Biochemist: The target is an ANTAR domain-containing protein from Actinomycetospora, possibly just one domain of it, and the binder is a nanobody, numbered sequentially along its chain.

Target: MTMNDDDRPFDPRVHQAEGMLTARYGVPITEAAVMLRAWAARGDVTVPEMAAQVVGTLVVRRGNGHGGR

Starting design: EVQLLESGGGLVQAGDSLRLSCAASGRTSDLWAMGWFRQAPGKEREFVAAIMVELNITYYADSVKGRFTISRDNAKNTVYLQMNSLKPEDTAIYYCAATSRIRPDGGTDPSDYDYWGQGTQVTVSS

Structure prediction before any mutation:
């Protein structure tokens, strides 16, 4: 895929996490990108690893909102 | 309004461990982040650790990475700071802080936090 400015391999969860942060918290996508990268740097993990954590956490919360116990 | 109450400070020797607690009460349902700052005599207040309340993302100042762990009780609005391998340079007043504001470029500056505890003294002797 050549739709990004950078043709490097890319974990698709980074864009997913940014979009989920935008939807959940009402921040612009550029701010979600800054948040995700700041958290990754401070947590000594890669940006894709942080994205996976954000996606996983917010998916669980959405699933809990649909289901009972 | 959110009220923060720290506990667990004290006098310990280098190499010891200490656990700080911060209980939050009041309007806590929309907290974005909670964290710890510290201030040594003659220095400015500096970031120690923070946790994103909903996301459970944690992060640390470089000076404490690997020694300090921030955690949150799932059933309580209480945040803990486990401090291991304490050094004399960790001596400071430790402040709990919290905010309901989303901060896209960080939560490591004191101005990012709206609510503050009174502080608890940690003294590490050599």
């Amino acid at each position: 895929m050549t739709m990004n400015d950078d043709d490097r391999p890319f974990d698709p969860r980074v864009h997913q996490a940014e979009g989920m942060l935008t939807a959940r918290y009402g921040v612009p996508i550029t701010e979600a990108a800054v948040m995700l990268r700041a958290w990754a740097a401070r947590g000594d993990v890669t940006v894709p690893e942080m994205a996976a954590q954000v996606v996983g956490t917010l998916v669980v919360r959405r699933g809990n909102g649909h289901g009972g116990r | 309004e959110v009220q923060l109450l720290e506990s667990g400070g004290g006098l310990v020797q280098a190499g010891d461990s200490l656990r700080l607690s911060c209980a939050a009460s009041g309007r806590t349902s929309d907290l974005w982040a909670m964290g710890w700052f510290r201030q040594a005599p003659g220095k400015e207040r500096e970031f120690v650790a923070a946790i994103m309340v909903e996301l459970n993302i944690t992060y640390y100042a470089d000076s404490v990475k690997g020694r300090f762990t921030i955690s949150r009780d799932n059933a309580k609005n209480t945040v803990y700071l486990q401090m291991n391998s304490l050094k004399p340079e960790d001596t400071a007043i430790y402040y709990c802080a919290a905010t309901s504001r989303i901060r896209p470029d960080g939560g490591t500056d004191p101005s990012d936090y709206d609510y503050w505890g009174q502080g608890t003294q940690v003294t590490v002797s050599s």

How does this design sit?

Structural biologist: Against a mostly helical surface. The binder's Trp32 in CDR1 and Met52, Leu55 and Ile57 in CDR2 surround target Trp39, while its Glu54 forms a salt bridge with target Arg24. From CDR3, Ile102 and Pro104 lean on target Met35. Binder Tyr59 and Thr108 meet target Arg42. All structures and effects here come from computational predictions assessed at the interface, not from measurements.

Biochemist: What happens with the mutations p.Trp32Phe and p.Leu55Ile?

Structural biologist: Predicted affinity decreases, so the starting design remains the baseline. Phe32 keeps the tryptophan's contacts with target Tyr25, Met35 and Trp39. Ile55 still meets Trp39 but loses target Leu58, perhaps because branching nearer the backbone changes its reach. Neither mutation is isolated.

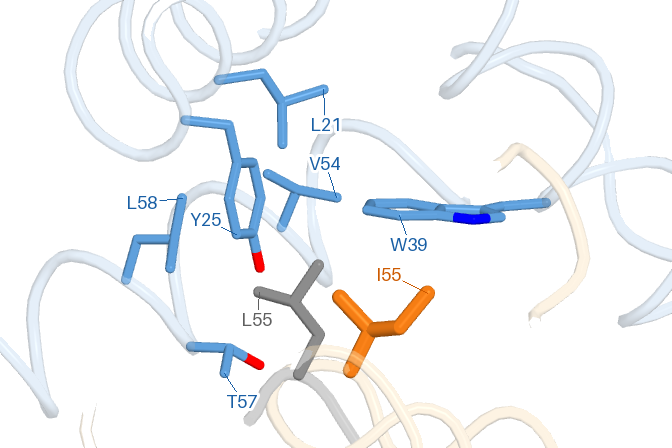
Close-up of p.Leu55Ile near target Trp39 and Leu58, with the old side chain gray, the new one orange and target residues blue. Only one of the repeated predictions is pictured each time, with dashes for its possible hydrogen bonds; the description keeps to bonds found in a majority of the models.

Biochemist: And p.Tyr59Phe with p.Pro104Gly?

Structural biologist: This candidate outperforms in silico and becomes the baseline. Without the hydroxyl, Phe59 lies against target Trp39 and Gly43 as well as Arg42. Gly104 gives up proline's contacts with target Glu31 and Met35 but makes a backbone hydrogen bond to Trp39, plausibly because the loop is freer to bend. Either mutation could be responsible.

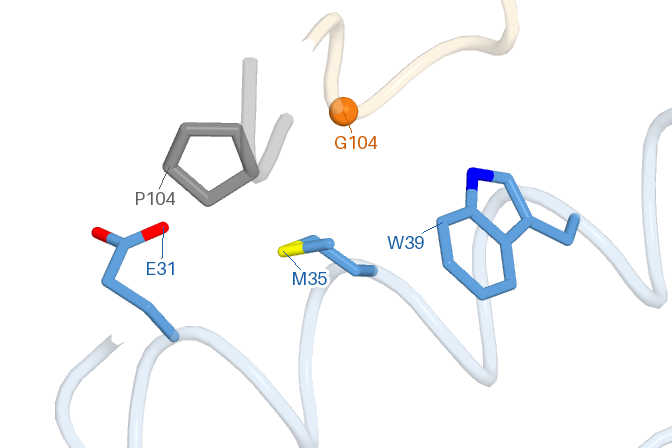
Close-up of p.Pro104Gly with target Glu31, Met35 and Trp39.

Biochemist: What about p.Trp32Leu, p.Met52Asp, p.Leu55Glu and p.Ile102Met together?

Structural biologist: Predicted affinity is far lower, and the complex cannot be modelled reliably. In the baseline, binder residues 32, 52 and 55 all touch target Trp39, and Ile102 touches target Tyr25. Removing an aromatic ring and putting carboxylates on that nonpolar patch is probably costly, since charges resist losing their water.

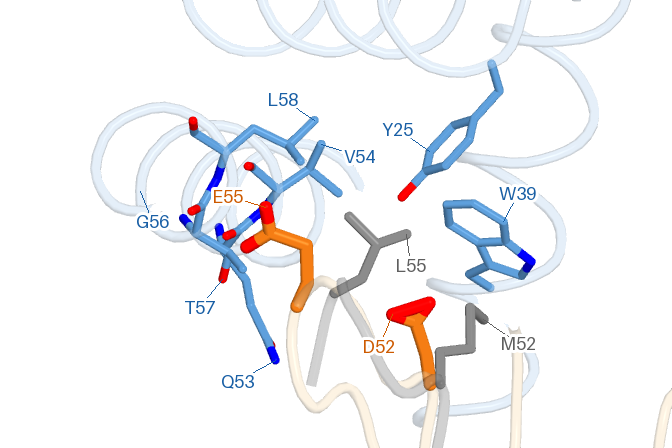
Close-up of p.Leu55Glu and p.Met52Asp, laid onto the earlier design's pose, near target Tyr25, Trp39 and Leu58.

Biochemist: How does p.Met52Asn fare alongside the reversion p.Phe59Tyr?

Structural biologist: It is predicted to bind worse. Asn52 only grazes target Trp39, which methionine covered, and Tyr59 loses target Gly43. The backbone hydrogen bond from binder Gly104 to Trp39 also disappears. Both mutations add polarity beside the indole ring, which may suit it poorly.

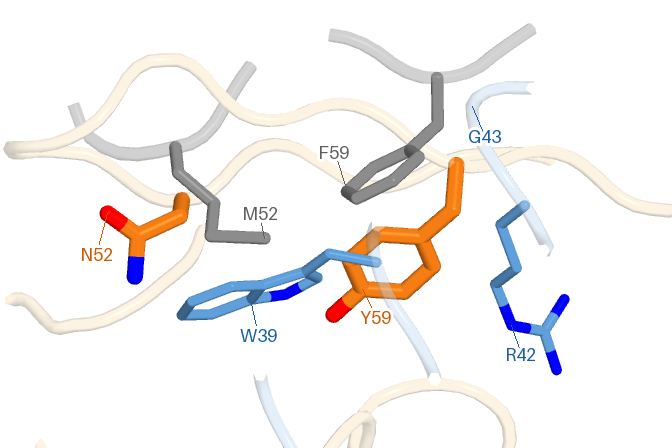
Close-up of p.Phe59Tyr and p.Met52Asn with target Trp39, Arg42 and Gly43.

Biochemist: Take p.Leu55Tyr, p.Asn56Ser, p.Thr58Val and p.Arg103Gln.

Structural biologist: The predicted effect is strongly negative. Tyr55 actually touches more of the target, adding Leu21, Tyr25, Val54 and Thr57, and Gln103 gains a backbone hydrogen bond to target Trp39. But Ser56 loses the backbone hydrogen bond to target Gln53, and binder Glu54 loses its hydrogen bond to Tyr25 and its packing against target Leu58 and Arg61. The larger ring may disturb its neighbors. Binder position 58 has no lasting contact either way.

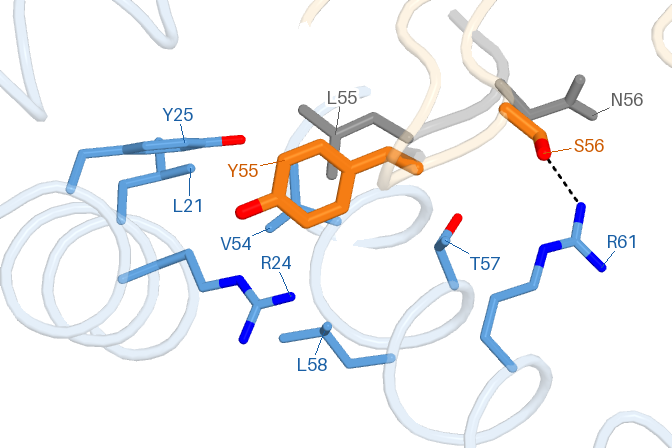
Close-up of p.Leu55Tyr and p.Asn56Ser near target Leu21, Tyr25, Leu58 and Arg61.

Biochemist: What do p.Leu55Lys, p.Gly104Met, p.Gly106Lys and p.Thr108Ser do?

Structural biologist: They underperform badly in silico, leaving no trustworthy placement. Lysine replaces a leucine that sat against target Trp39 and Leu58, both glycines near Trp39 acquire long side chains, and serine trims the contact point for target Arg42. A buried charge or a crowded CDR3 could explain it.

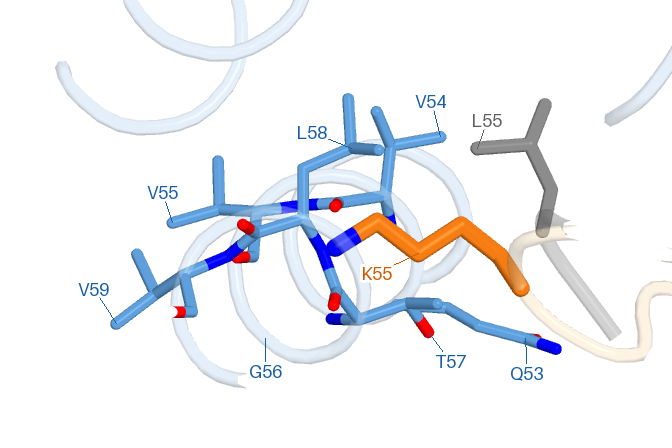
Close-up of p.Leu55Lys, laid onto the earlier design's pose, near target Val54, Thr57 and Leu58.

Biochemist: And p.Phe59Arg with p.Asp105Asn?

Structural biologist: Predicted affinity falls steeply, and the binding geometry is uncertain. In the baseline, Phe59 rests against target Arg42 and Asp105 has a backbone hydrogen bond with it. Adding a positive charge and removing a negative one beside that arginine probably works against binding.

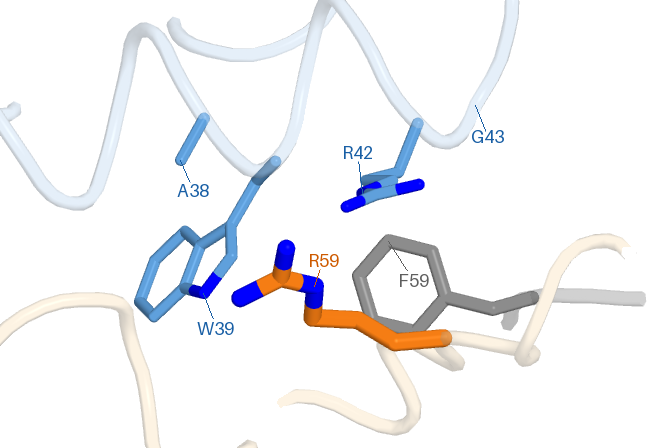
Close-up of p.Phe59Arg with target Ala38, Trp39, Arg42 and Gly43.

Biochemist: How about p.Glu54Asp plus p.Phe59Leu?

Structural biologist: Predicted affinity is lower. Asp54 keeps the salt bridges to target Arg24 and Arg61 and the hydrogen bond to target Tyr25, but the shorter chain no longer rests against Leu58 or Arg61. Leu59 loses target Gly43, and the backbone hydrogen bonds from binder Gly104 and Asp105 vanish. Preserving charge and hydrophobicity apparently isn't enough when shape changes.

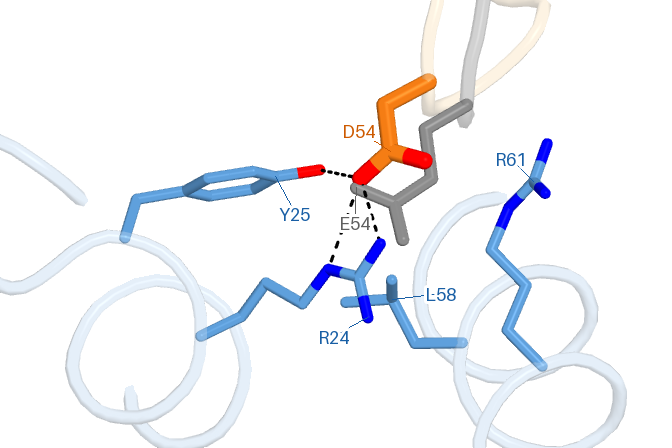
Close-up of p.Glu54Asp with target Arg24, Tyr25, Leu58 and Arg61.

Biochemist: What comes of p.Met52Leu and p.Arg103Thr?

Structural biologist: The candidate is predicted to bind better, and both mutations enter the baseline. Leu52 contacts target Trp39 as methionine did, and Thr103, like the arginine, only brushes it. Binder framework residue Lys65 gains a salt bridge to target Asp44, but the contacts at the mutated sites don't explain the gain. Leucine's lower flexibility, or less positive charge facing an arginine-rich site, might help.

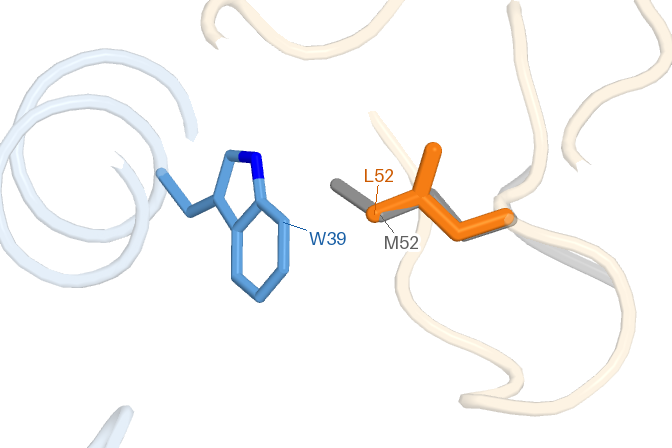
Close-up of p.Met52Leu with target Trp39.

Biochemist: And p.Thr108Ile with p.Asp109Tyr?

Structural biologist: Predicted affinity is essentially unchanged, so the baseline stays. Ile108 sits more fully against target Arg42 than threonine did, and Tyr109 skims that arginine where aspartate had no lasting contact. The extra contact seems to add little.

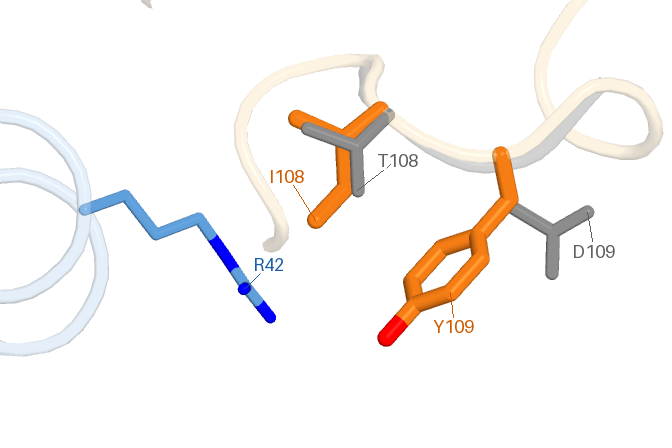
Close-up of p.Thr108Ile and p.Asp109Tyr with target Arg42.

Biochemist: What about p.Leu52Tyr and p.Phe59Trp?

Structural biologist: That pair is predicted to bind much worse. Tyr52 keeps target Trp39 and adds a hydrogen bond to target Arg42, but Trp59 retains only Arg42, losing Trp39 and Gly43. Binder Ile57 also comes away from target Gln53. The enlarged side chains may compete for space around the target's indole.

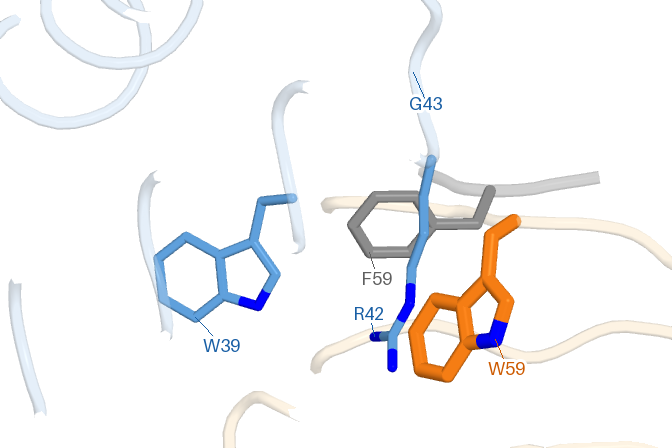
Close-up of p.Phe59Trp with target Trp39, Arg42 and Gly43.

Biochemist: Consider p.Leu55Val, p.Asn56Leu, p.Phe59Leu and p.Thr103Ser.

Structural biologist: The predicted effect is very negative, with no dependable model of the complex. Baseline Leu55 spans target Tyr25, Trp39 and Leu58, and Phe59 spans target Trp39, Arg42 and Gly43, so shrinking both plausibly leaves gaps. Asn56 had a backbone hydrogen bond to target Gln53, while Thr103 made little contact. The individual costs can't be separated.

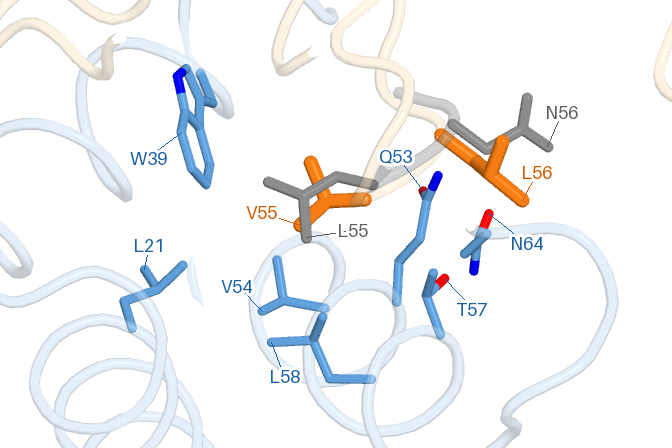
Close-up of p.Leu55Val and p.Asn56Leu near target Trp39, Gln53, Thr57 and Leu58.

Biochemist: What if p.Trp32Phe and p.Ala33Thr accompany p.Thr108Ile and p.Asp109Tyr?

Structural biologist: Predicted affinity increases, making this the baseline. Phe32 keeps target Tyr25 and Trp39 but releases Met35, and Ile108 rests on target Arg42. Neither Thr33 nor Tyr109 holds a contact. New backbone hydrogen bonds link binder Leu55 to target Gln53 and binder Thr103 to Trp39, although binder Ile57 leaves Trp39. The mutations at 108 and 109 were neutral by themselves, so the CDR1 pair probably contributes, perhaps by subtly reseating the loops.

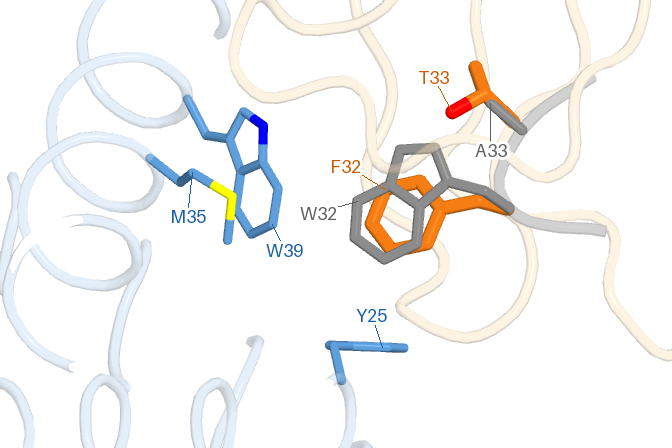
Close-up of p.Trp32Phe and p.Ala33Thr with target Tyr25, Met35 and Trp39.

Biochemist: How do p.Phe32Gln, p.Asn56Ile, p.Ile57Leu and p.Phe59Leu compare?

Structural biologist: They underperform in silico by a wide margin. Gln32 loses target Trp39 and scarcely reaches target Tyr25, while Leu59 keeps only target Arg42. Leu57 gains Trp39, but Ile56 loses a faint contact with target Gln53, and backbone hydrogen bonds from binder Leu55 and Gly104 go too. Stripping both aromatic rings from around Trp39 is a likely cause.

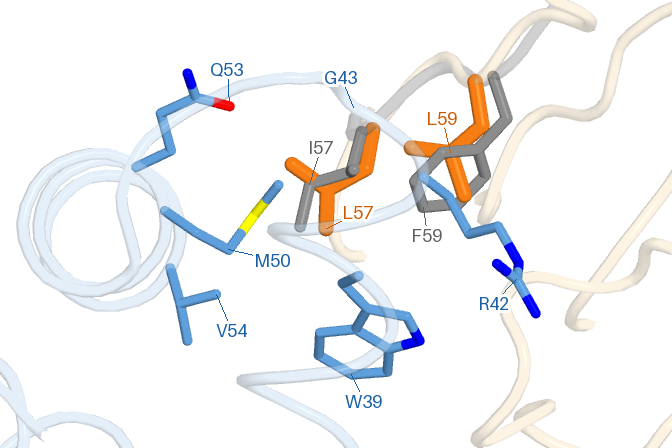
Close-up of p.Ile57Leu and p.Phe59Leu near target Trp39, Arg42, Met50 and Gln53.

Biochemist: And p.Leu55Tyr with p.Asn56His?

Structural biologist: Predicted affinity decreases sharply. Tyr55 reaches target Leu21 and Val54 and hydrogen-bonds to target Tyr25, but it loses Trp39 and the backbone hydrogen bonds to target Gln53 and Thr57. His56 drops asparagine's light touch on Gln53. Tyrosine again seems to fit less well than leucine despite touching more, though both candidates carrying it also change position 56.

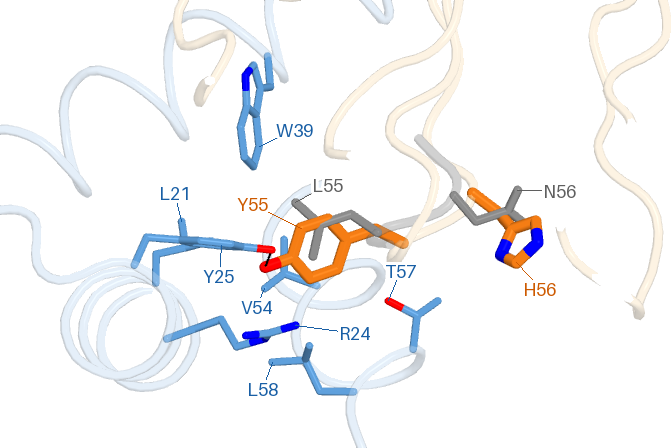
Close-up of p.Leu55Tyr and p.Asn56His near target Leu21, Tyr25, Trp39 and Thr57.

Biochemist: What about p.Asn56Val with p.Phe59Glu?

Structural biologist: Predicted affinity is much lower, and no convincing arrangement emerges. Asn56 had only a slight contact with target Gln53, though it may help shape the loop. Glutamate could in principle pair with target Arg42, but it probably cannot replace a flat ring against target Trp39 and Gly43.

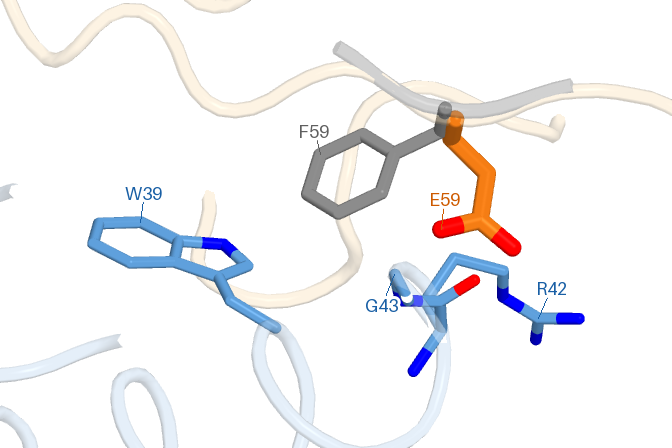
Close-up of p.Phe59Glu, laid onto the earlier design's pose, with target Trp39, Arg42 and Gly43.

Biochemist: Which design comes out best overall?

Structural biologist: The one carrying p.Trp32Phe, p.Ala33Thr, p.Met52Leu, p.Tyr59Phe, p.Arg103Thr, p.Pro104Gly, p.Thr108Ile and p.Asp109Tyr. It is predicted to bind far better than the starting design, and its interface is modelled with confidence.

Final design: EVQLLESGGGLVQAGDSLRLSCAASGRTSDLFTMGWFRQAPGKEREFVAAILVELNITFYADSVKGRFTISRDNAKNTVYLQMNSLKPEDTAIYYCAATSRITGDGGIYPSDYDYWGQGTQVTVSS

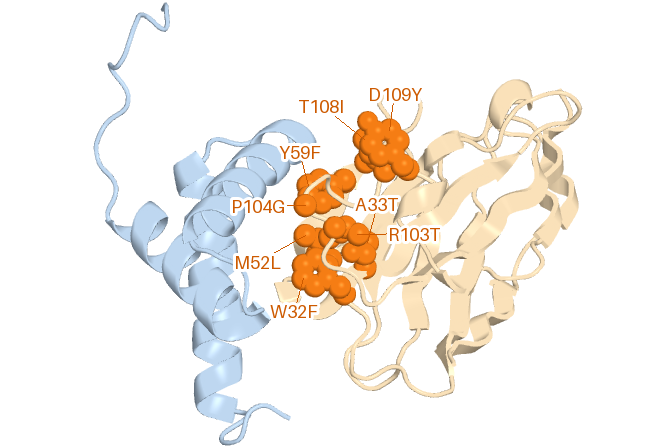
The whole final complex, with the target pale blue, the binder pale orange and side chains that differ from the start as orange spheres.

Biochemist: So what does this target want from a binder?

Structural biologist: The predictions favor a snug nonpolar collar around target Trp39, made from the binder's aromatic residue at 32, leucines at 52 and 55, and phenylalanine at 59. Binder Ile57 covers target Met50 and Gln53, and Ile102 covers target Tyr25 and Met35. Position 54 suits glutamate, which pairs with target Arg24 and Arg61, hydrogen-bonds to Tyr25 and reaches Leu58. In CDR3, they favor small residues, Thr103 and Gly104, with backbone hydrogen bonds to Trp39, while position 108 accepts threonine or isoleucine against target Arg42.

Since mutations always come in groups, each preference is an inference. Still, the predictions argue against charged or strongly polar side chains in the collar, against larger rings at 52, 55 or 59, and against shrinking Leu55 or Phe59. Every candidate replacing binder Asn56 also fares poorly, so it is best left in place.